The target is a bacterial cupin domain-containing protein. Its binding site consists mostly of loops, with a few strand residues, and mixes charged side chains with aromatic and aliphatic ones.

Target sequence: MEEKMKAINLKEAGAAIPNLYQYQTIARVNDHTFTLVRVKERRLDFHIHEDSDELFFIVSGNMELEFRDTITKLKEGDMCLVPRGTEHRPICTTEVTCLLVERRGTLTPSNTGGSYGENS

Starting minibinder, 86 residues: MSEIERRRAADAAGLKSKIPDKDLSNLLLYIFDPGYYRPPWSEAQYARQFFVSPPRLRRLLRRNGLGEYRGEFRRVERERRRRAAQ

Folding the sequences together gives this model.
């Protein structure tokens, strides 16, 4: 059976990811990746991306995007664009499945672990 | 008190997520993938991002085959110190 051009159901694909914090790229459109991840009890420090906007889409669960002076609450079906240069942190208590769209260079053969190498 | 003020107080009190080593390892493998556009942060900045000690971050990086990034971190830290010193 050919797997090309197959529909991807985001809830099913997200639920199939076996581990929390395991990022699964499900598609690449030009230089942007579409990546699913399941997280729980996430409260890390603020971060910033200078080179890419970052789009969050909530596949299931609830998440907050905390900014320095405001909090955006996201539920299933919501999305939020975080422009580059904007400090933010995703916050959740219960499990959330999120789709991330962000700019990325060449994908490695293994996104589930492994080696990298840079010789120059 | 506002929700933002409450969260700032929690940060100041050191209330942090305790992410198990397995989960943090998965996150590190994603962030340190060659195709990912990482912030040019020092080791201390990454350790702060994840609320872990620098020795714990080093250990996790080594266990996941990412030990060579320590040289990059040290160069970034020297640049930050040089700028702060003028």
């Amino acid at each position: 059976m050919e797997e090309k051009m197959k529909a991807i159901n985001l809830k099913e694909a997200g639920a199939a990811i076996p581990n929390l914090y395991q990022y699964q790229t499900i598609a690449r459109v030009n230089d942007h990746t579409f990546t699913l991840v399941r997280v729980k009890e996430r409260r890390l420090d603020f971060h910033i991306h200078e080179d890419s906007d970052e789009l969050f889409f909530i596949v299931s669960g609830n998440m907050e995007l905390e900014f320095r002076d405001t909090i955006t609450k996201l539920k299933e079906g919501d999305m939020c664009l975080v422009p580059r240069g904007t400090e933010h942190r995703p916050i959740c208590t219960t499990e959330v499945t999120c789709l991330l769209v962000e700019r990325r260079g060449t994908l490695t053969p293994s996104n589930t672990g492994g080696s990298y190498g840079e010789n120059s | 008190m506002s929700e933002i003020e409450r969260r700032r107080a929690a940060d100041a009190a050191g209330l942090k997520s305790k992410i198990p080593d397995k989960d943090l390892s998965n996150l590190l493998l994603y962030i340190f993938d060659p195709g990912y556009y990482r912030p040019p942060w020092s080791e201390a900045q990454y350790a702060r991002q994840f609320f872990v000690s620098p020795p714990r971050l080093r250990r996790l990086l080594r266990r996941n085959g990412l030990g060579e990034y320590r040289g990059e971190f040290r160069r970034v830290e020297r640049e930050r110190r040089r700028r702060a010193a003028q």

Every structure here, and every gain, loss or tie, is a computational estimate rather than a measurement. Each variant is built on and compared with the current lead, initially the starting design.

## Variant 1

Problem: Binder D33 forms a salt bridge with target R104, and binder Y36 rests against target H49. Say we engineer in D33A/Y36R. Gain, loss or no real change in binding?

Solution: A predicted loss. The binder cannot be placed reliably. Losing the salt bridge may matter, but this pair alone cannot separate the two effects.

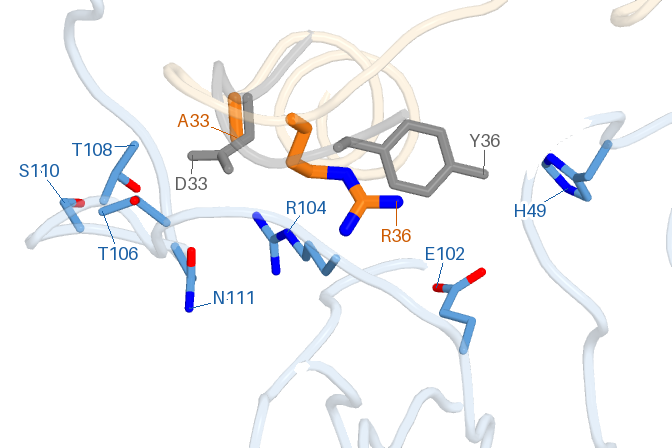
D33A/Y36R laid onto the earlier pose near target H49, E102 and R104, with old side chains gray, new ones orange and target residues blue. These views use one predicted model apiece and draw its polar contacts as dashes; only those that persist from model to model count as bonds in the text.

## Variant 2

Problem: Binder R8 lies near the like-charged target R68, while binder Q49 hydrogen-bonds with target D45. Were the binder to carry R8W/Q49M, how would it fare?

Solution: Likely worse than the current lead, with an uncertain pose. Methionine cannot reproduce glutamine's side-chain hydrogen bond, though the bulky tryptophan could also be responsible.

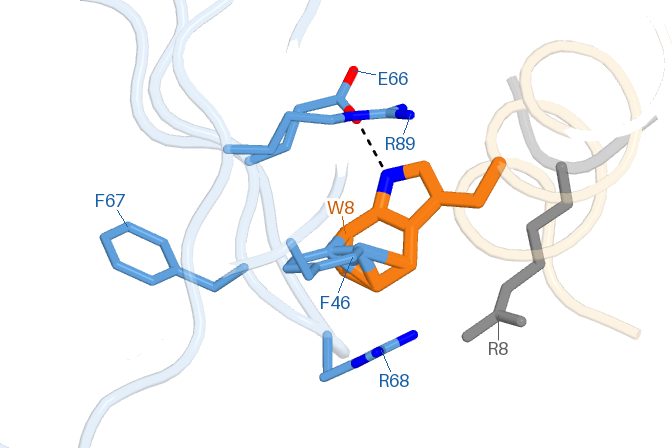
R8W with target F46, E66, R68 and R89.

## Variant 3

Problem: Binder R48, in helix 3, grazes target D45, and binder L66, in helix 5, has no stable target contact. Is R48Y/L66V worth pursuing?

Solution: No, it is predicted to bind far worse. No dependable pose emerges, and the sparse original contacts do not explain so large a drop.

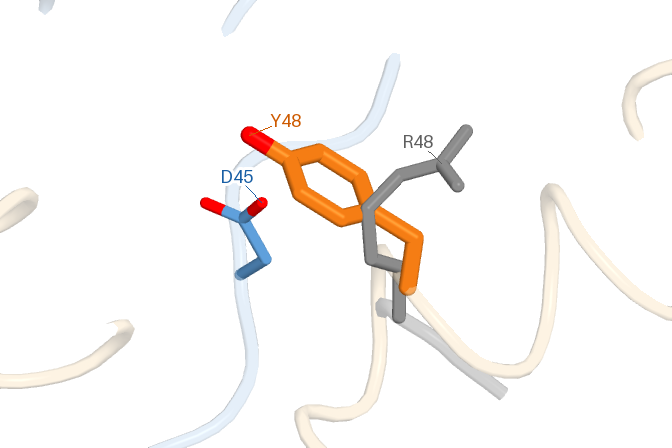
R48Y with target D45.

## Variant 4

Problem: Binder D23, in helix 2, sits against target Y21. Say we introduce D23L. Does binding rise, fall or hold?

Solution: Predicted binding falls steeply, and the pose is unresolved. Leucine seems a natural partner for an aromatic ring, but this position may need aspartate's charge or polarity.

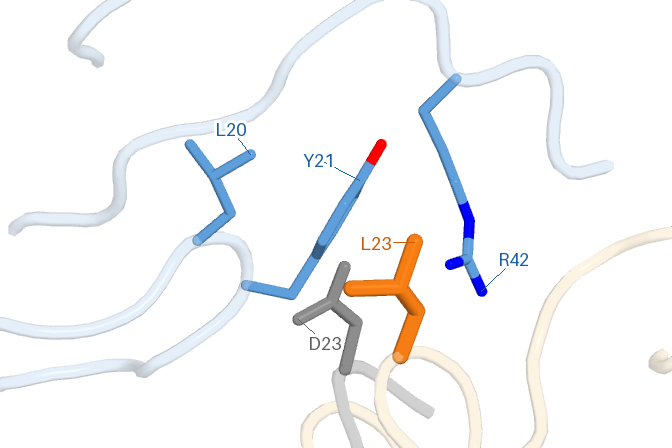
D23L with target L20, Y21 and R42.

## Variant 5

Problem: Were D23V to put a compact, branched side chain where the binder's aspartate meets target Y21, how would the design fare?

Solution: Likely far worse, again without a reliable placement. Valine is smaller than leucine, so excess bulk alone is an unlikely explanation.

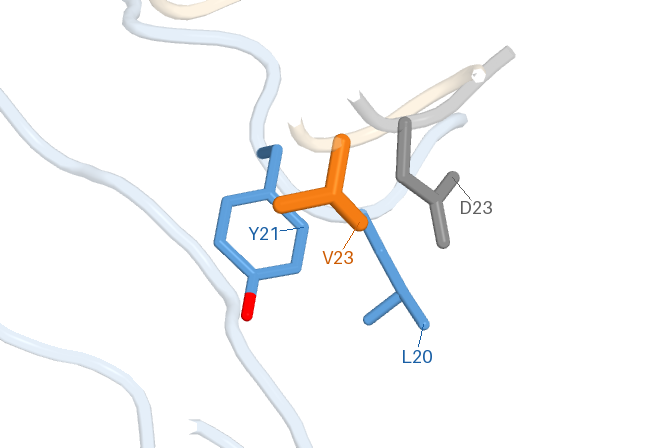
D23V laid onto the earlier pose, with target L20 and Y21.

## Variant 6

Problem: Binder E3 touches target I71 near the like-charged target E64, and binder D23 contacts target Y21. Is E3M/D23I worth pursuing?

Solution: No, computed binding is far worse and the pose uncertain. E3M is not tested alone, but the result fits the idea that binder position 23 disfavors hydrophobic side chains.

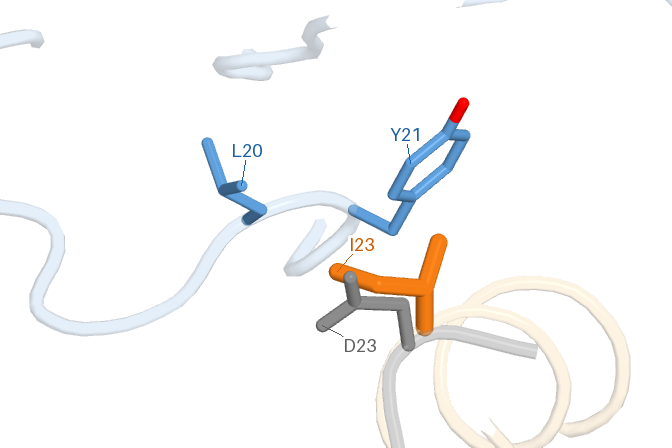
D23I laid onto the earlier pose, with target L20 and Y21.

## Variant 7

Problem: L15, in a binder loop, only brushes target R43. Say we engineer in L15Y. Gain, loss or no real change?

Solution: A predicted gain, and this becomes the current lead. Binder Y15 packs against target R43, plausibly because an aromatic ring suits arginine's flat, positive group. Binder D23 and L27 also gain contacts with target L20 and Y21, respectively, while some packing elsewhere is lost.

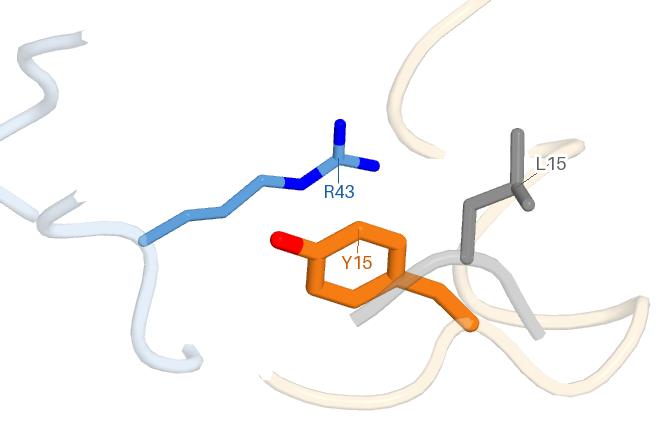
L15Y with target R43.

## Variant 8

Problem: Binder Y15 lies against target R43, while binder Y36 now just skims target H49, E102 and R104. How would a binder carrying Y15L/Y36R fare?

Solution: Likely on par with the current lead, which is kept. In a shifted pose, binder L15 contacts target R43 through packing and a backbone hydrogen bond, and binder R36 grazes target E102. This design differs from variant 1 only in keeping binder D33, which points to D33A as the liability there.

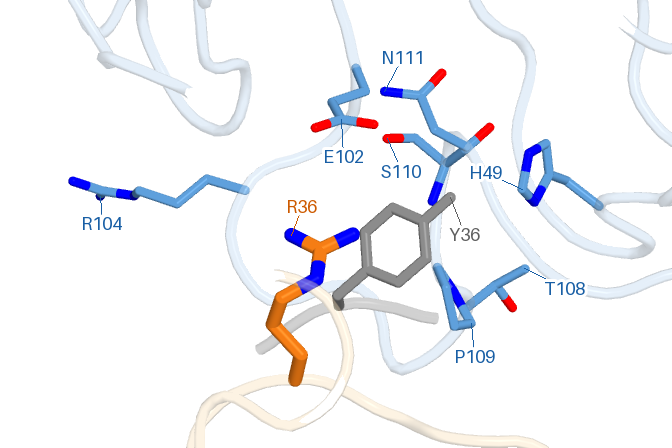
Y36R with target H49, E102 and R104.

## Variant 9

Problem: Binder Q49, in helix 3, packs against target D45 and hydrogen-bonds to its backbone through both main chain and side chain. Is Q49A worth pursuing?

Solution: No, it is expected to bind worse. Alanine keeps the bond between backbones but loses the other bond and the packing, suggesting that glutamine's reach and amide help hold this target loop.

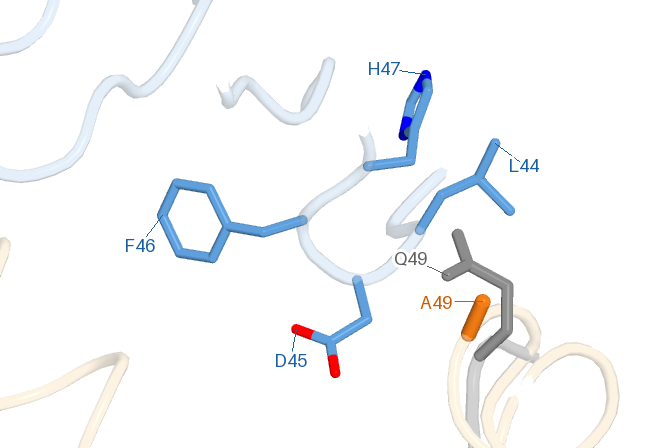
Q49A with target L44, D45, F46 and H47.

## Variant 10

Problem: Binder Y15 and Q49 engage target R43 and D45, respectively. Say we offer each an opposite charge with Y15E/Q49K. What happens to binding?

Solution: It is predicted to weaken. Neither salt bridge forms: binder E15 makes only a backbone hydrogen bond to target R43, and binder K49 keeps the packing and backbone pairing with target D45 but lacks the side-chain bond. Either replacement could account for the loss.

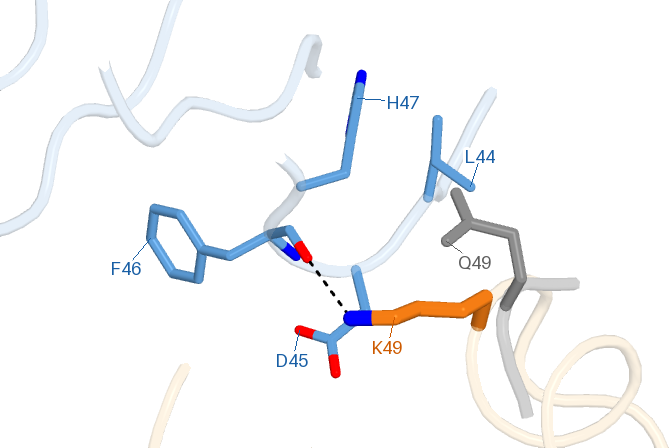
Q49K with target L44, D45, F46 and H47.

## Variant 11

Problem: Binder I4, in helix 1, lies across target D69, T70 and I71. Were the binder to carry I4T, how would it compare?

Solution: Likely level with the current lead, so isoleucine stays. Threonine contacts target E66 and I71, and its similarly branched shape may preserve enough packing.

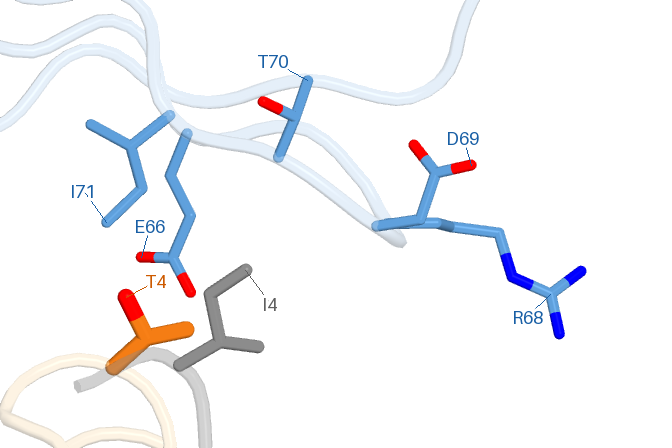
I4T with target E66, D69, T70 and I71.

## Variant 12

Problem: Binder R7 forms salt bridges with target E64 and E66 and contacts target R43 and I91. Binder P40 scarcely reaches target G113. Is R7M/P40A worth pursuing?

Solution: No, modelled binding is worse. Neither new residue holds a stable contact, the pose moves, and binder D11 loses its salt bridge to target R43. Removing the charge that faces the glutamates is a plausible cause, though P40A may contribute.

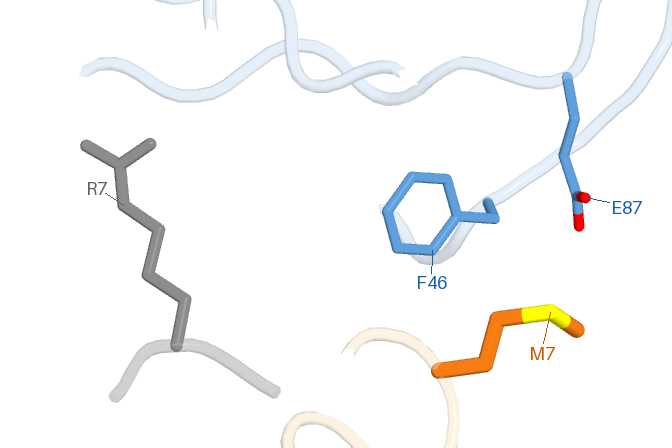
R7M with target F46 and E87, the old binder laid onto the new pose.

## Variant 13

Problem: Binder Y15 rests on target R43, and binder Y37 on target G113 and G114. Say we make Y15T/Y37L in these binder loops. Gain, loss or no real change?

Solution: A predicted loss. Binder L37 meets target D51 and R103, but binder T15 has no lasting contact and binder R7 lets go of target R43. A looser hold on that arginine may be the cost, although the replacements are not separated.

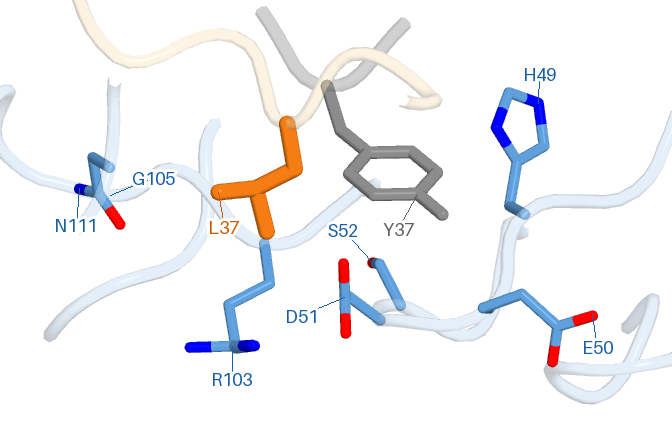
Y37L with target H49, D51, R103 and G105.

## Variant 14

Problem: Binder A10, in helix 1, lightly touches target R43, while binder Y37 lies on target G113 and G114. How would a binder carrying A10E/Y37P fare?

Solution: Likely better, and both replacements join the current lead. Binder E10 forms a salt bridge with target R43, and binder P37 contacts target L107. The charge pair, a stiffer loop or both may help.

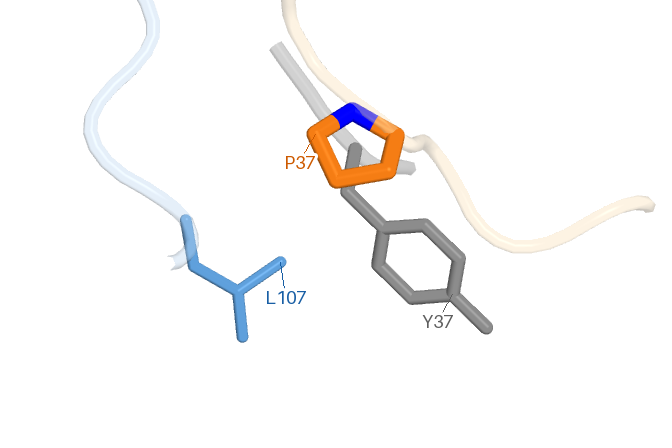
Y37P with target L107, the old binder laid onto the new pose.

## Variant 15

Problem: Binder F51, in a loop, nestles against target R43, L44 and D45. Is F51G worth pursuing?

Solution: No, it is predicted to bind far worse. Glycine makes no stable contact and the binder shifts, probably because the ring's packing is gone and the loop is more flexible.

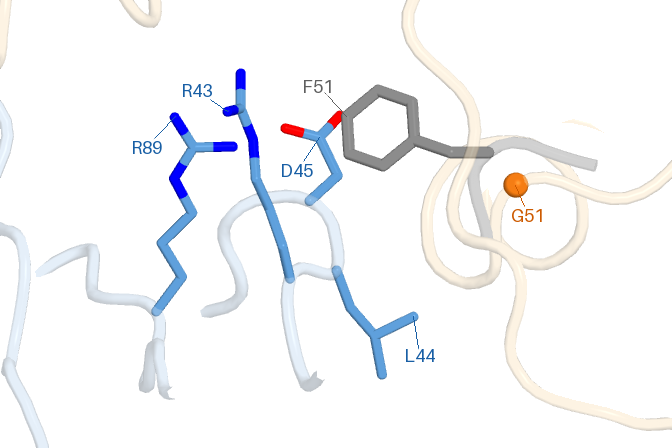
F51G with target R43, L44, D45 and R89.

## Variant 16

Problem: In the current lead, binder D33 has no steady partner, while binder F51 covers target R43, L44 and D45. Say we engineer in D33P/F51Y. Does binding rise, fall or hold?

Solution: Predicted binding rises, and both replacements are kept. In a shifted pose, binder Y51 retains the ring's packing and adds hydrogen bonds to target D45 and R89, while binder P33 meets target T112. The hydroxyl seems suited to these charged neighbors, but neither replacement can take sole credit.

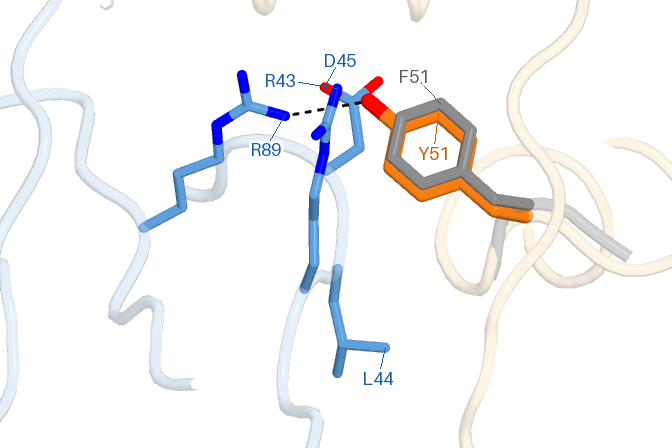
F51Y with target R43, L44, D45 and R89.

## The design and its target

The best design overall is variant 16, which carries A10E/L15Y/D33P/Y37P/F51Y. It is predicted to bind far better than the start, with a confidently modelled interface.

Its sequence: MSEIERRRAEDAAGYKSKIPDKDLSNLLLYIFPPGYPRPPWSEAQYARQFYVSPPRLRRLLRRNGLGEYRGEFRRVERERRRRAAQ

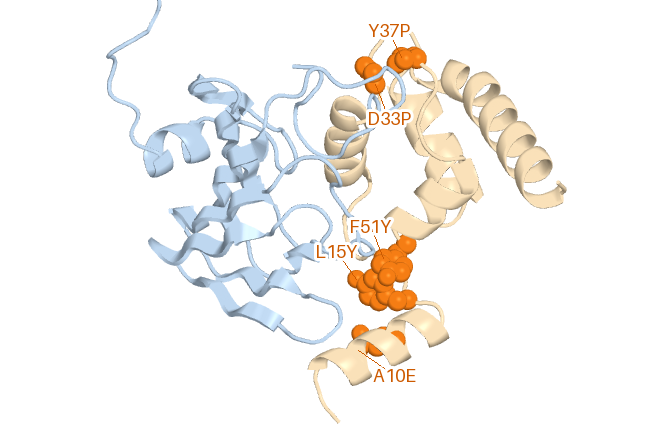
The whole final complex, with the target pale blue, the binder pale orange and side chains that differ from the start as orange spheres.

The predictions favor a binder that surrounds the target loop from R43 to D45. That means an aromatic ring at binder position 51, tyrosine at 15, and glutamine at 49 to hydrogen-bond with the target backbone. Helix 1 supplies complementary charges: binder R7 pairs with target E64 and E66, and binder E10 and D11 with target R43. In helix 2, binder D23, N26, L27 and Y30 line the target's L20, Y21 and Y23 patch.

Binder position 4 tolerates threonine, and prolines at 33 and 37 fit against target T112, though each is tested only alongside another replacement. The predictions argue against aliphatic side chains at binder position 23, glycine at 51 and alanine at 49. Less certainly, because they come from paired replacements, they also caution against removing the binder's R7 or changing its R48 and L66 together.